# Fitting a nanobody to an SGNH domain surface

How does a binder hold on to a surface where charged and oily groups sit side by side? That was the problem posed by this site on an SGNH domain-containing protein from Caenorhabditis. Its leucines and prolines lay among lysines, an arginine, a histidine and an aspartate, and covering such polar groups costs them their water.

The target's sequence was: MTKSNIQDDPVYKTMKTQMLKFIKNIKFKLYILDALPRHHRKIFDIVPLLKNHTSPEKIDKLMIKPDNFEMARKRHAQLIKDCNLEIPGKCVLVDYKPEFFQKSTNSYRYFDEKGISYWTQGHHLSPHGIEHVRHVWTDICRKL

The starting nanobody's sequence was: EVQLVESGGGLVQAGGSLRLSCVASGITIEDDFMAWYRQPPGNERDWVATIAYDNTVSADSVKGRFTVSRDNAKNTLYLQMNSLEPEDTATYYCWDSDNRIWGQGTLVTVSS

Folding the sequences together gives this model.
């Protein structure tokens, strides 16, 4: 898929229009959570793989849906640029990539060492996942 | 009305090969997290191999000998078993994790 100008992307146009309306009506900052690759809708069965010493990297490949999340990240990057051109400093990108991405294997890791998932069905963090990323938000709040 | 039906089991000599099939009806298995398990006589059900999307992993005991695959057009999961050993004797079960459905099993007997 070759979209050479993101400003012409219908999905992006909708995002931008909504963002521009939103920033006029808020007094502080707009925090935008960046995209991550989606997980499989159920990851419940990886315990046998861990017990059989399957490498975490191989399990990552089973759990991560092969989708094009990078396009969403490109849209968010442009959205932040356009927001801050309109009102400098108004939009802040929040990125969970550091909390899940493993540089050593070049893969996203969506479970802990015991095989407990950070996600539930769909695109929701489990209570365990919320604890894993909580510090991102407490750090933001401490700097206010 | 929703079921997984295994087939392809039977008696085979050590060193031989078999291909098991698991045909799904009432559901579509494309992209599902699916696995093969086996239950040796008098023992508990053991994990054999898993497939999700285009990725597969197998238990150490069958690595290099067994291959799991999926044909989405036929809505069928396969287990290709090569270099069979008497220890592979078991009832083999198909499992769909997404729908939480077991098949009824197909018996594989490996004689020496």
């Amino acid at each position: 898929m070759t979209k050479s100008n993101i400003q012409d992307d219908p999905v992006y146009k909708t995002m931008k229009t909504q963002m521009l309306k939103f920033i006029k009506n808020i007094k502080f900052k707009l925090y935008i959570l960046d995209a991550l690759p989606r997980h499989h809708r159920k990851i419940f069965d990886i315990v046998p793989l861990l017990k059989n010493h399957t490498s975490p990297e191989k399990i990552d490949k089973l759990m991560i849906k092969p989708d094009n999340f990078e396009m969403a990240r490109k849209r968010h990057a442009q959205l932040i640029k356009d927001c801050n051109l309109e009102i400098p400093g108004k939009c802040v990108l929040v990125d969970y990539k550091p909390e899940f991405f493993q540089k050593s294997t070049n893969s996203y890791r969506y479970f802990d060492e015991k095989g407990i998932s950070y996600w539930t069905q769909g695109h929701h963090l489990s209570p365990h996942g919320i604890e894993h990323v909580r510090h991102v938000w407490t750090d933001i709040c401490r700097k206010l | 009305e929703v079921q997984l039906v295994e087939s392809g089991g039977g008696l085979v000599q050590a060193g031989g090969s078999l291909r098991l099939s698991c045909v799904a009806s009432g559901i579509t298995i494309e992209d599902d997290f699916m696995a093969w398990y086996r239950q040796p006589p008098g023992n508990e059900r053991d994990w054999v191999a898993t497939i999700a999307y285009d990725n597969t992993v197998s238990a150490d005991s069958v690595k290099g000998r067994f291959t799991v695959s999926r044909d989405n057009a036929k809505n069928t999961l396969y287990l290709q078993m090569n270099s069979l050993e008497p220890e592979d004797t078991a009832t083999y079960y198909c499992w769909d994790s997404d729908n939480r459905i077991w098949g009824q099993g197909t018996l594989v007997t490996v004689s020496s």

Nobody measured binding here; every structure and outcome came from computation. Residues were numbered sequentially along each chain, without an antibody numbering scheme. Each design was built on the best one so far, which I'll call the reference.

At the outset, the binder's CDR2 loop covered target Leu62, and framework Trp47 lay against target Pro48, Leu49 and Asn52. Phe33 in CDR1 and Ser97 in CDR3 both met target Asp45.

## CDR1 and its neighboring loops

We begin in the binder's CDR1, with aspartate 31 to leucine. Once this mutation was made, binding was expected to increase over the starting design. Asp31 had only grazed target His40, and leucine found no lasting partner. Elsewhere, binder Phe33 reached target Met63 and binder Arg100 reached target Lys42, while binder Tyr53 stopped resting against His40. Any benefit was probably indirect, and Leu31 was carried forward.

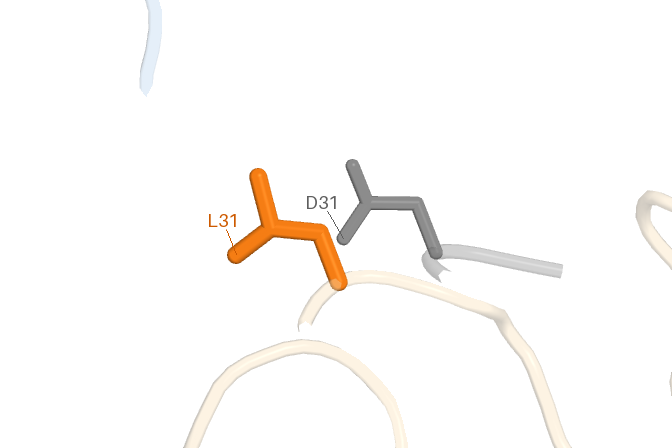
Aspartate 31 to leucine is shown with the old side chain gray and the new one orange, while target residues, blue in other close-ups, are too distant to appear. Dashes in these pictures mark polar contacts in a single prediction; the discussion ignores those that don't recur across predictions.

Carrying phenylalanine 33 to tryptophan and serine 97 to asparagine, the modelled complex appeared less stable than the reference. Tryptophan kept target His40, Leu62 and Met63 but traded Asp45 for Phe44 and Ile46. Asparagine also leaned on Phe44, giving up serine's hydrogen bond to Asp45. Leaving that aspartate may have outweighed new hydrogen bonds to His40 elsewhere, though neither mutation could be blamed alone.

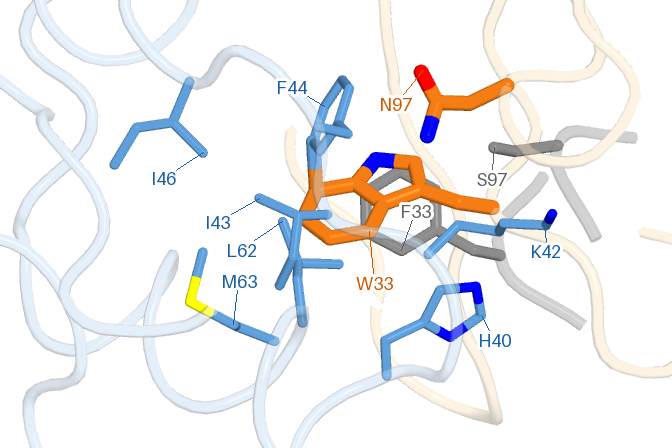
Phenylalanine 33 to tryptophan and serine 97 to asparagine appear with target residues including His40, Phe44, Ile46 and Leu62.

For tyrosine 53 to valine, in the binder's CDR2, the predicted result was a loss of binding relative to the reference. The ring had spanned target Lys65 and Pro66, whereas valine reached only Pro66. Neighboring contacts shifted, and binder Thr56 and Ser58 gained backbone hydrogen bonds. Valine perhaps surrendered surface without offering a polar group in return.

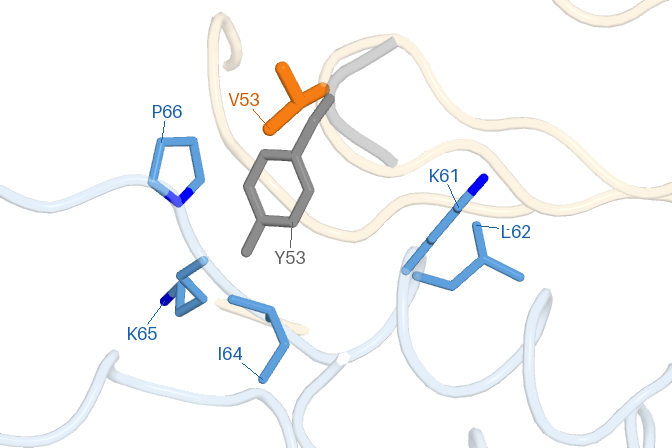
Tyrosine 53 to valine is drawn beside target Lys61, Leu62, Ile64, Lys65 and Pro66.

The binder was next altered by serine 97 to proline, and its predicted grip loosened sharply. Serine had donated a hydrogen bond to target Asp45; proline has no donor and also constrains the backbone. Either could have mattered, but the design had no reliable placement to inspect.

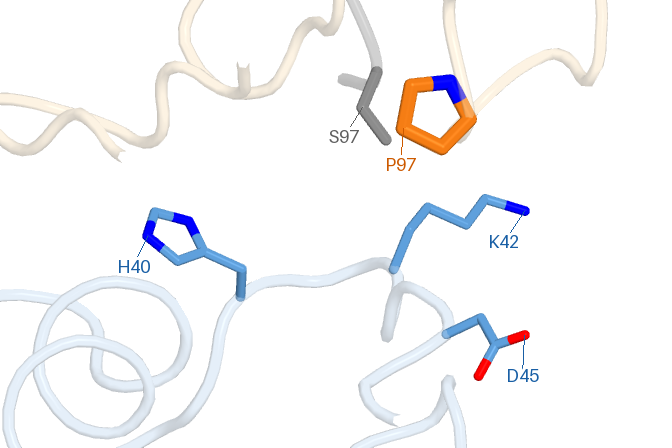
Serine 97 to proline is shown with target His40, Lys42 and Asp45.

With the binder changed from phenylalanine 33 to valine, binding was expected to fall far below the reference. The ring had touched target His40, Asp45, Leu62 and Met63, bridging separate stretches of the chain. No convincing complex emerged with valine, which was plausibly too short to span them.

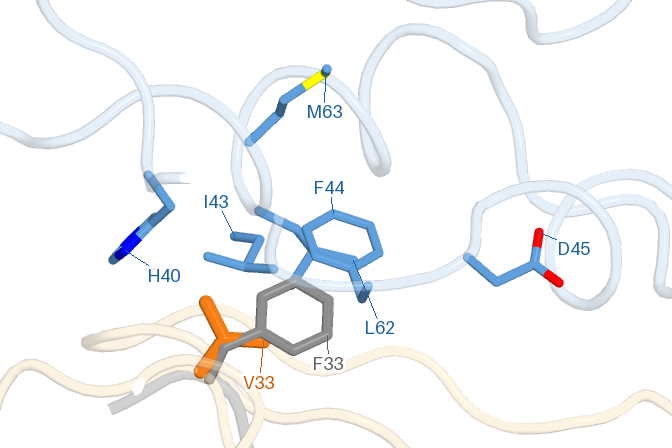
Phenylalanine 33 to valine appears among target residues including His40, Asp45, Leu62 and Met63.

## Along CDR2

With alanine 59 to histidine in the binder, the computed complex looked more stable than the reference. Alanine had scarcely reached target Asn52, while histidine settled against it. No hydrogen bond was seen, so the likely benefit was a larger polar side chain covering a polar neighbor. His59 joined Leu31 in the reference.

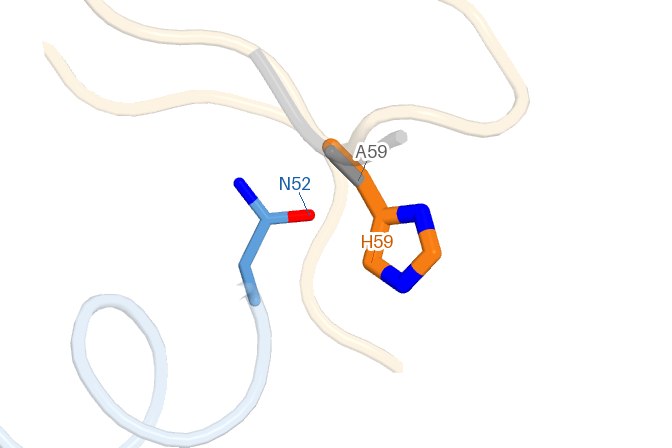
Alanine 59 to histidine is shown next to target Asn52.

When binding was examined for alanine 52 to proline, the prediction was a large loss. The binder's alanine had rested on target Leu62, and the proline design could not be placed with confidence. Its ring may have distorted the CDR2 backbone.

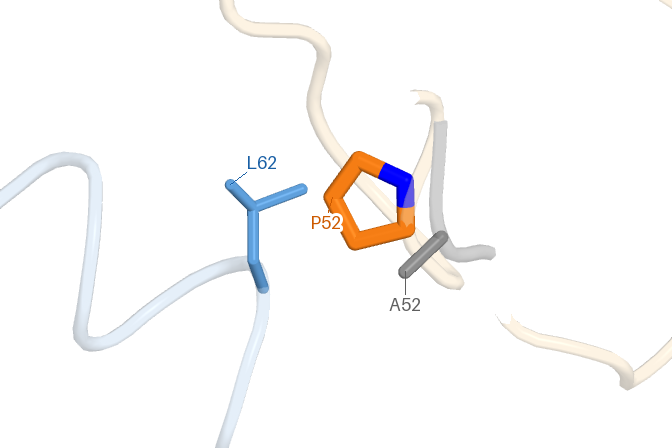
Alanine 52 to proline is laid onto the earlier design's pose, beside target Leu62.

Changing the same position from alanine 52 to leucine greatly weakened the modelled grip. Leucine still touched target Leu62 and added His40. However, binder Phe33, Thr50 and Tyr53 lost their respective contacts with target Met63, Leu62 and Lys65. The added bulk seemed to displace its neighbors where a methyl group had been enough.

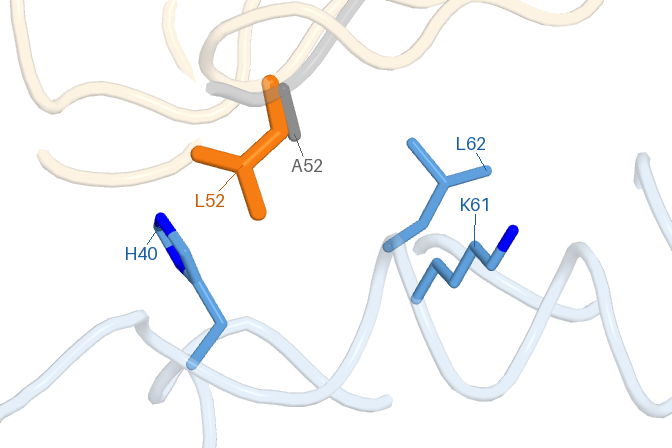
Alanine 52 to leucine appears with target His40, Lys61 and Leu62.

Once isoleucine 51 to methionine was introduced, binding was expected to drop steeply. The binder's isoleucine had only brushed target Leu62, and methionine yielded no trustworthy arrangement. The contacts did not explain this, although isoleucine may have supported the loop from within.

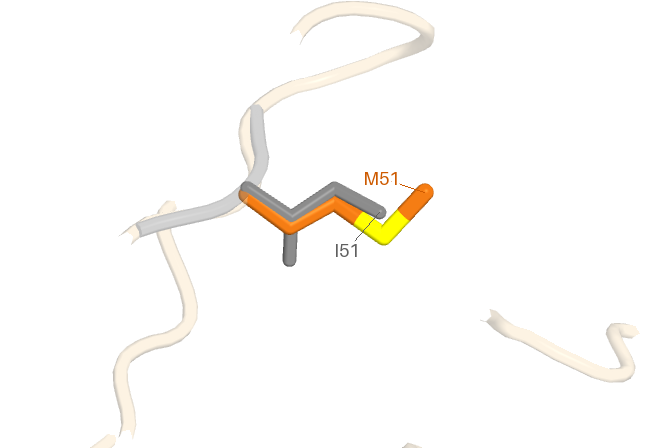
Isoleucine 51 to methionine is laid onto the earlier design's pose, with no target residue near enough to draw.

## CDR3 facing target Asp45

Carrying serine 97 to histidine, the predicted complex appeared far less stable than the reference. Its geometry was uncertain, leaving no dependable replacement for the binder's hydrogen bond to target Asp45. Histidine can donate such a bond, so size and reach probably mattered too.

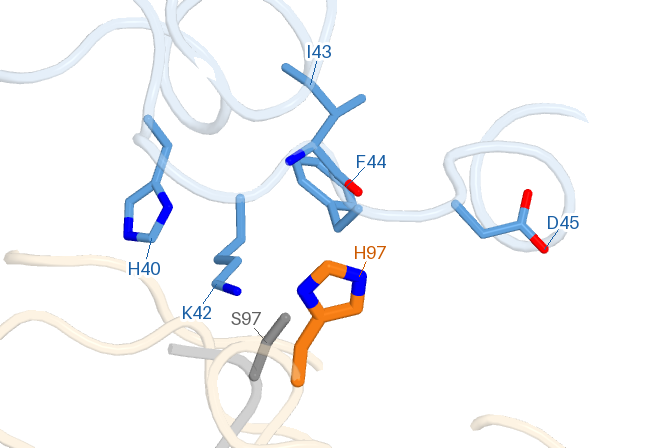
Serine 97 to histidine is drawn with target His40, Lys42, Ile43, Phe44 and Asp45.

For the binder mutation tryptophan 95 to phenylalanine, the computed result was a heavy loss of binding. Tryptophan had made only glancing contact with target Asp45, yet this design found no well-defined position. The indole's breadth or its NH group may have mattered more than that contact suggested.

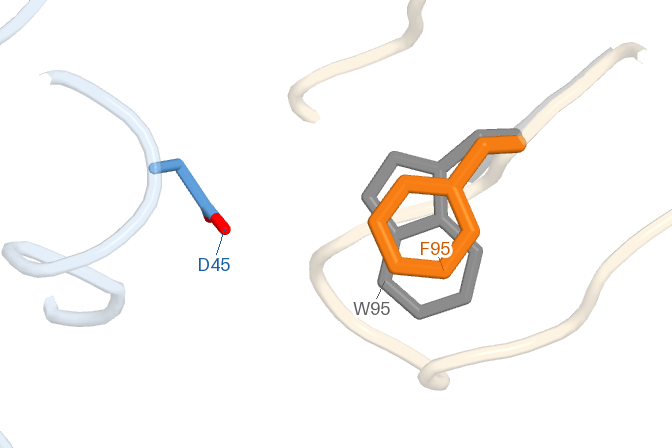
Tryptophan 95 to phenylalanine is shown beside target Asp45.

Another design altered the binder by serine 97 to tyrosine, and its predicted hold slackened greatly. No credible binding arrangement remained. Tyrosine retained a hydroxyl, but presumably carried it too far from the backbone to reproduce serine's bond with target Asp45.

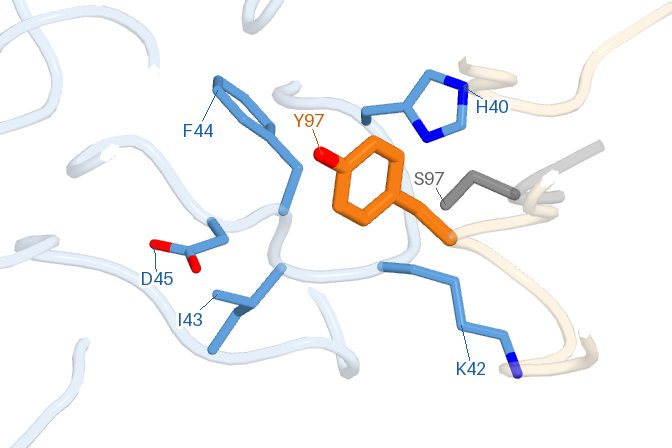
Serine 97 to tyrosine appears with target His40, Lys42, Ile43, Phe44 and Asp45.

## The loops around target His40 and Asn52

Once tyrosine 53 to asparagine and arginine 100 to glycine were combined in the binder, binding was expected to increase over the reference. Tyrosine had lain against target Lys65 and Pro66. Asparagine kept Pro66 and hydrogen-bonded to target His40 and the backbone of Lys61, Leu62 and Ile64, a role suited to a compact amide that both donates and accepts.

Glycine, meanwhile, removed a positive charge beside target Lys42, and binder Trp95 came to rest against that lysine. Binder Thr56 and Ser58 gained backbone hydrogen bonds to target Lys58 and Asn52, while binder Thr50 and Asn55 let go of target Leu62 and Lys61. New bonds and reduced repulsion could both have helped, but their shares could not be separated. Both mutations were kept.

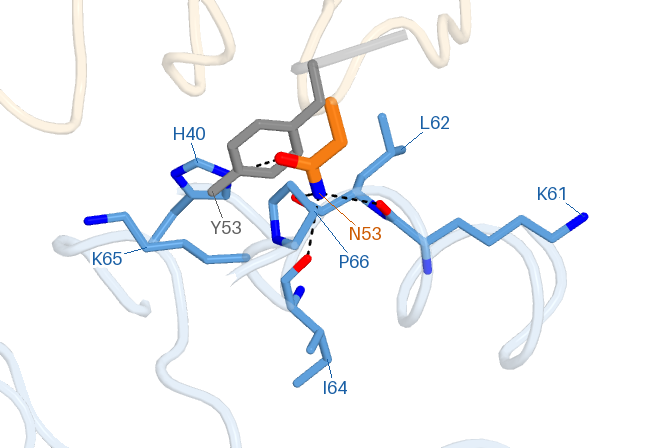
Tyrosine 53 to asparagine is shown with target His40, Lys61, Leu62, Ile64, Lys65 and Pro66.

Bearing serine 58 to aspartate, the modelled complex appeared about as stable as the reference. This binder position kept its backbone hydrogen bond to target Asn52, which probably explained its indifference to the swap. Binder Val57 picked up target Leu49 and Thr54 without evident benefit, and the reference retained serine.

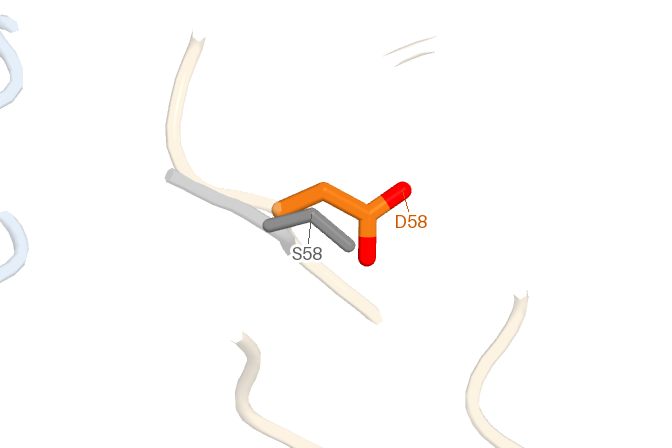
Serine 58 to aspartate appears with no target residue close enough to draw.

For aspartate 32 to tyrosine, in the binder's CDR1, the prediction was a large loss of binding. Both side chains merely skimmed target His40. Binder Trp95 and Asp98 lost packing against target Lys42 and His40, respectively, while CDR2 gained some contacts. CDR3 may have been disturbed, but nothing at position 32 itself explained the outcome.

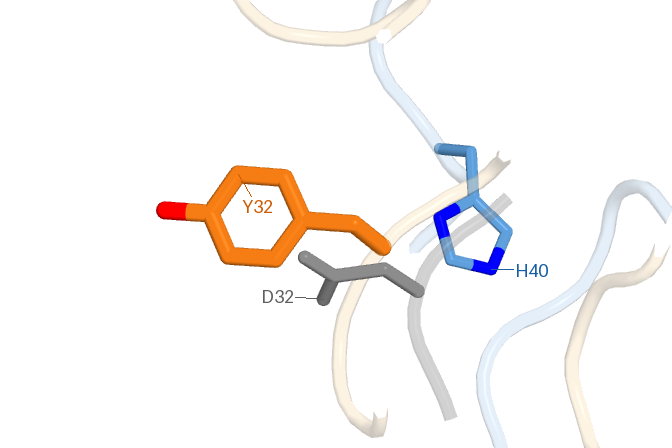
Aspartate 32 to tyrosine is drawn beside target His40.

## The interface as a whole

The best design carried aspartate 31 to leucine, tyrosine 53 to asparagine, alanine 59 to histidine and arginine 100 to glycine. It was predicted to bind far better than the start, with a confidently modelled interface.

Its sequence was: EVQLVESGGGLVQAGGSLRLSCVASGITIELDFMAWYRQPPGNERDWVATIANDNTVSHDSVKGRFTVSRDNAKNTLYLQMNSLEPEDTATYYCWDSDNGIWGQGTLVTVSS

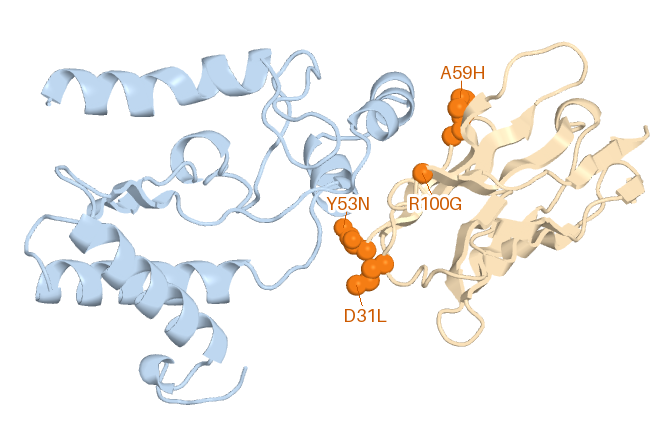
The final complex shows the target in pale blue and the binder in pale orange, with side chains that differ from the start as orange spheres.

So what did this target want? The predictions favored aromatic cover from binder Phe33 across target His40, Asp45 and Leu62, with a small Ala52 against that leucine. Binder Trp47 and Val57 supplied further packing, and Asp98 hydrogen-bonded to target His40 and the Arg41 backbone, though these positions were never varied.

They also favored compact polar side chains on the binder: Ser97 for target Asp45, which Trp95 also bonded in the final model, and Asn53 for target His40 and the backbone around Leu62. That asparagine came paired with an uncharged Gly100 near target Lys42. Binder Leu31 and His59 were preferred too, although neither ranked among the final steady contacts.

Finally, the predictions argued against proline or added bulk at binder positions 52 and 97, against shrinking Phe33 or Trp95, and against assuming that Asp32 and Ile51 were free to change just because they hardly touched the target.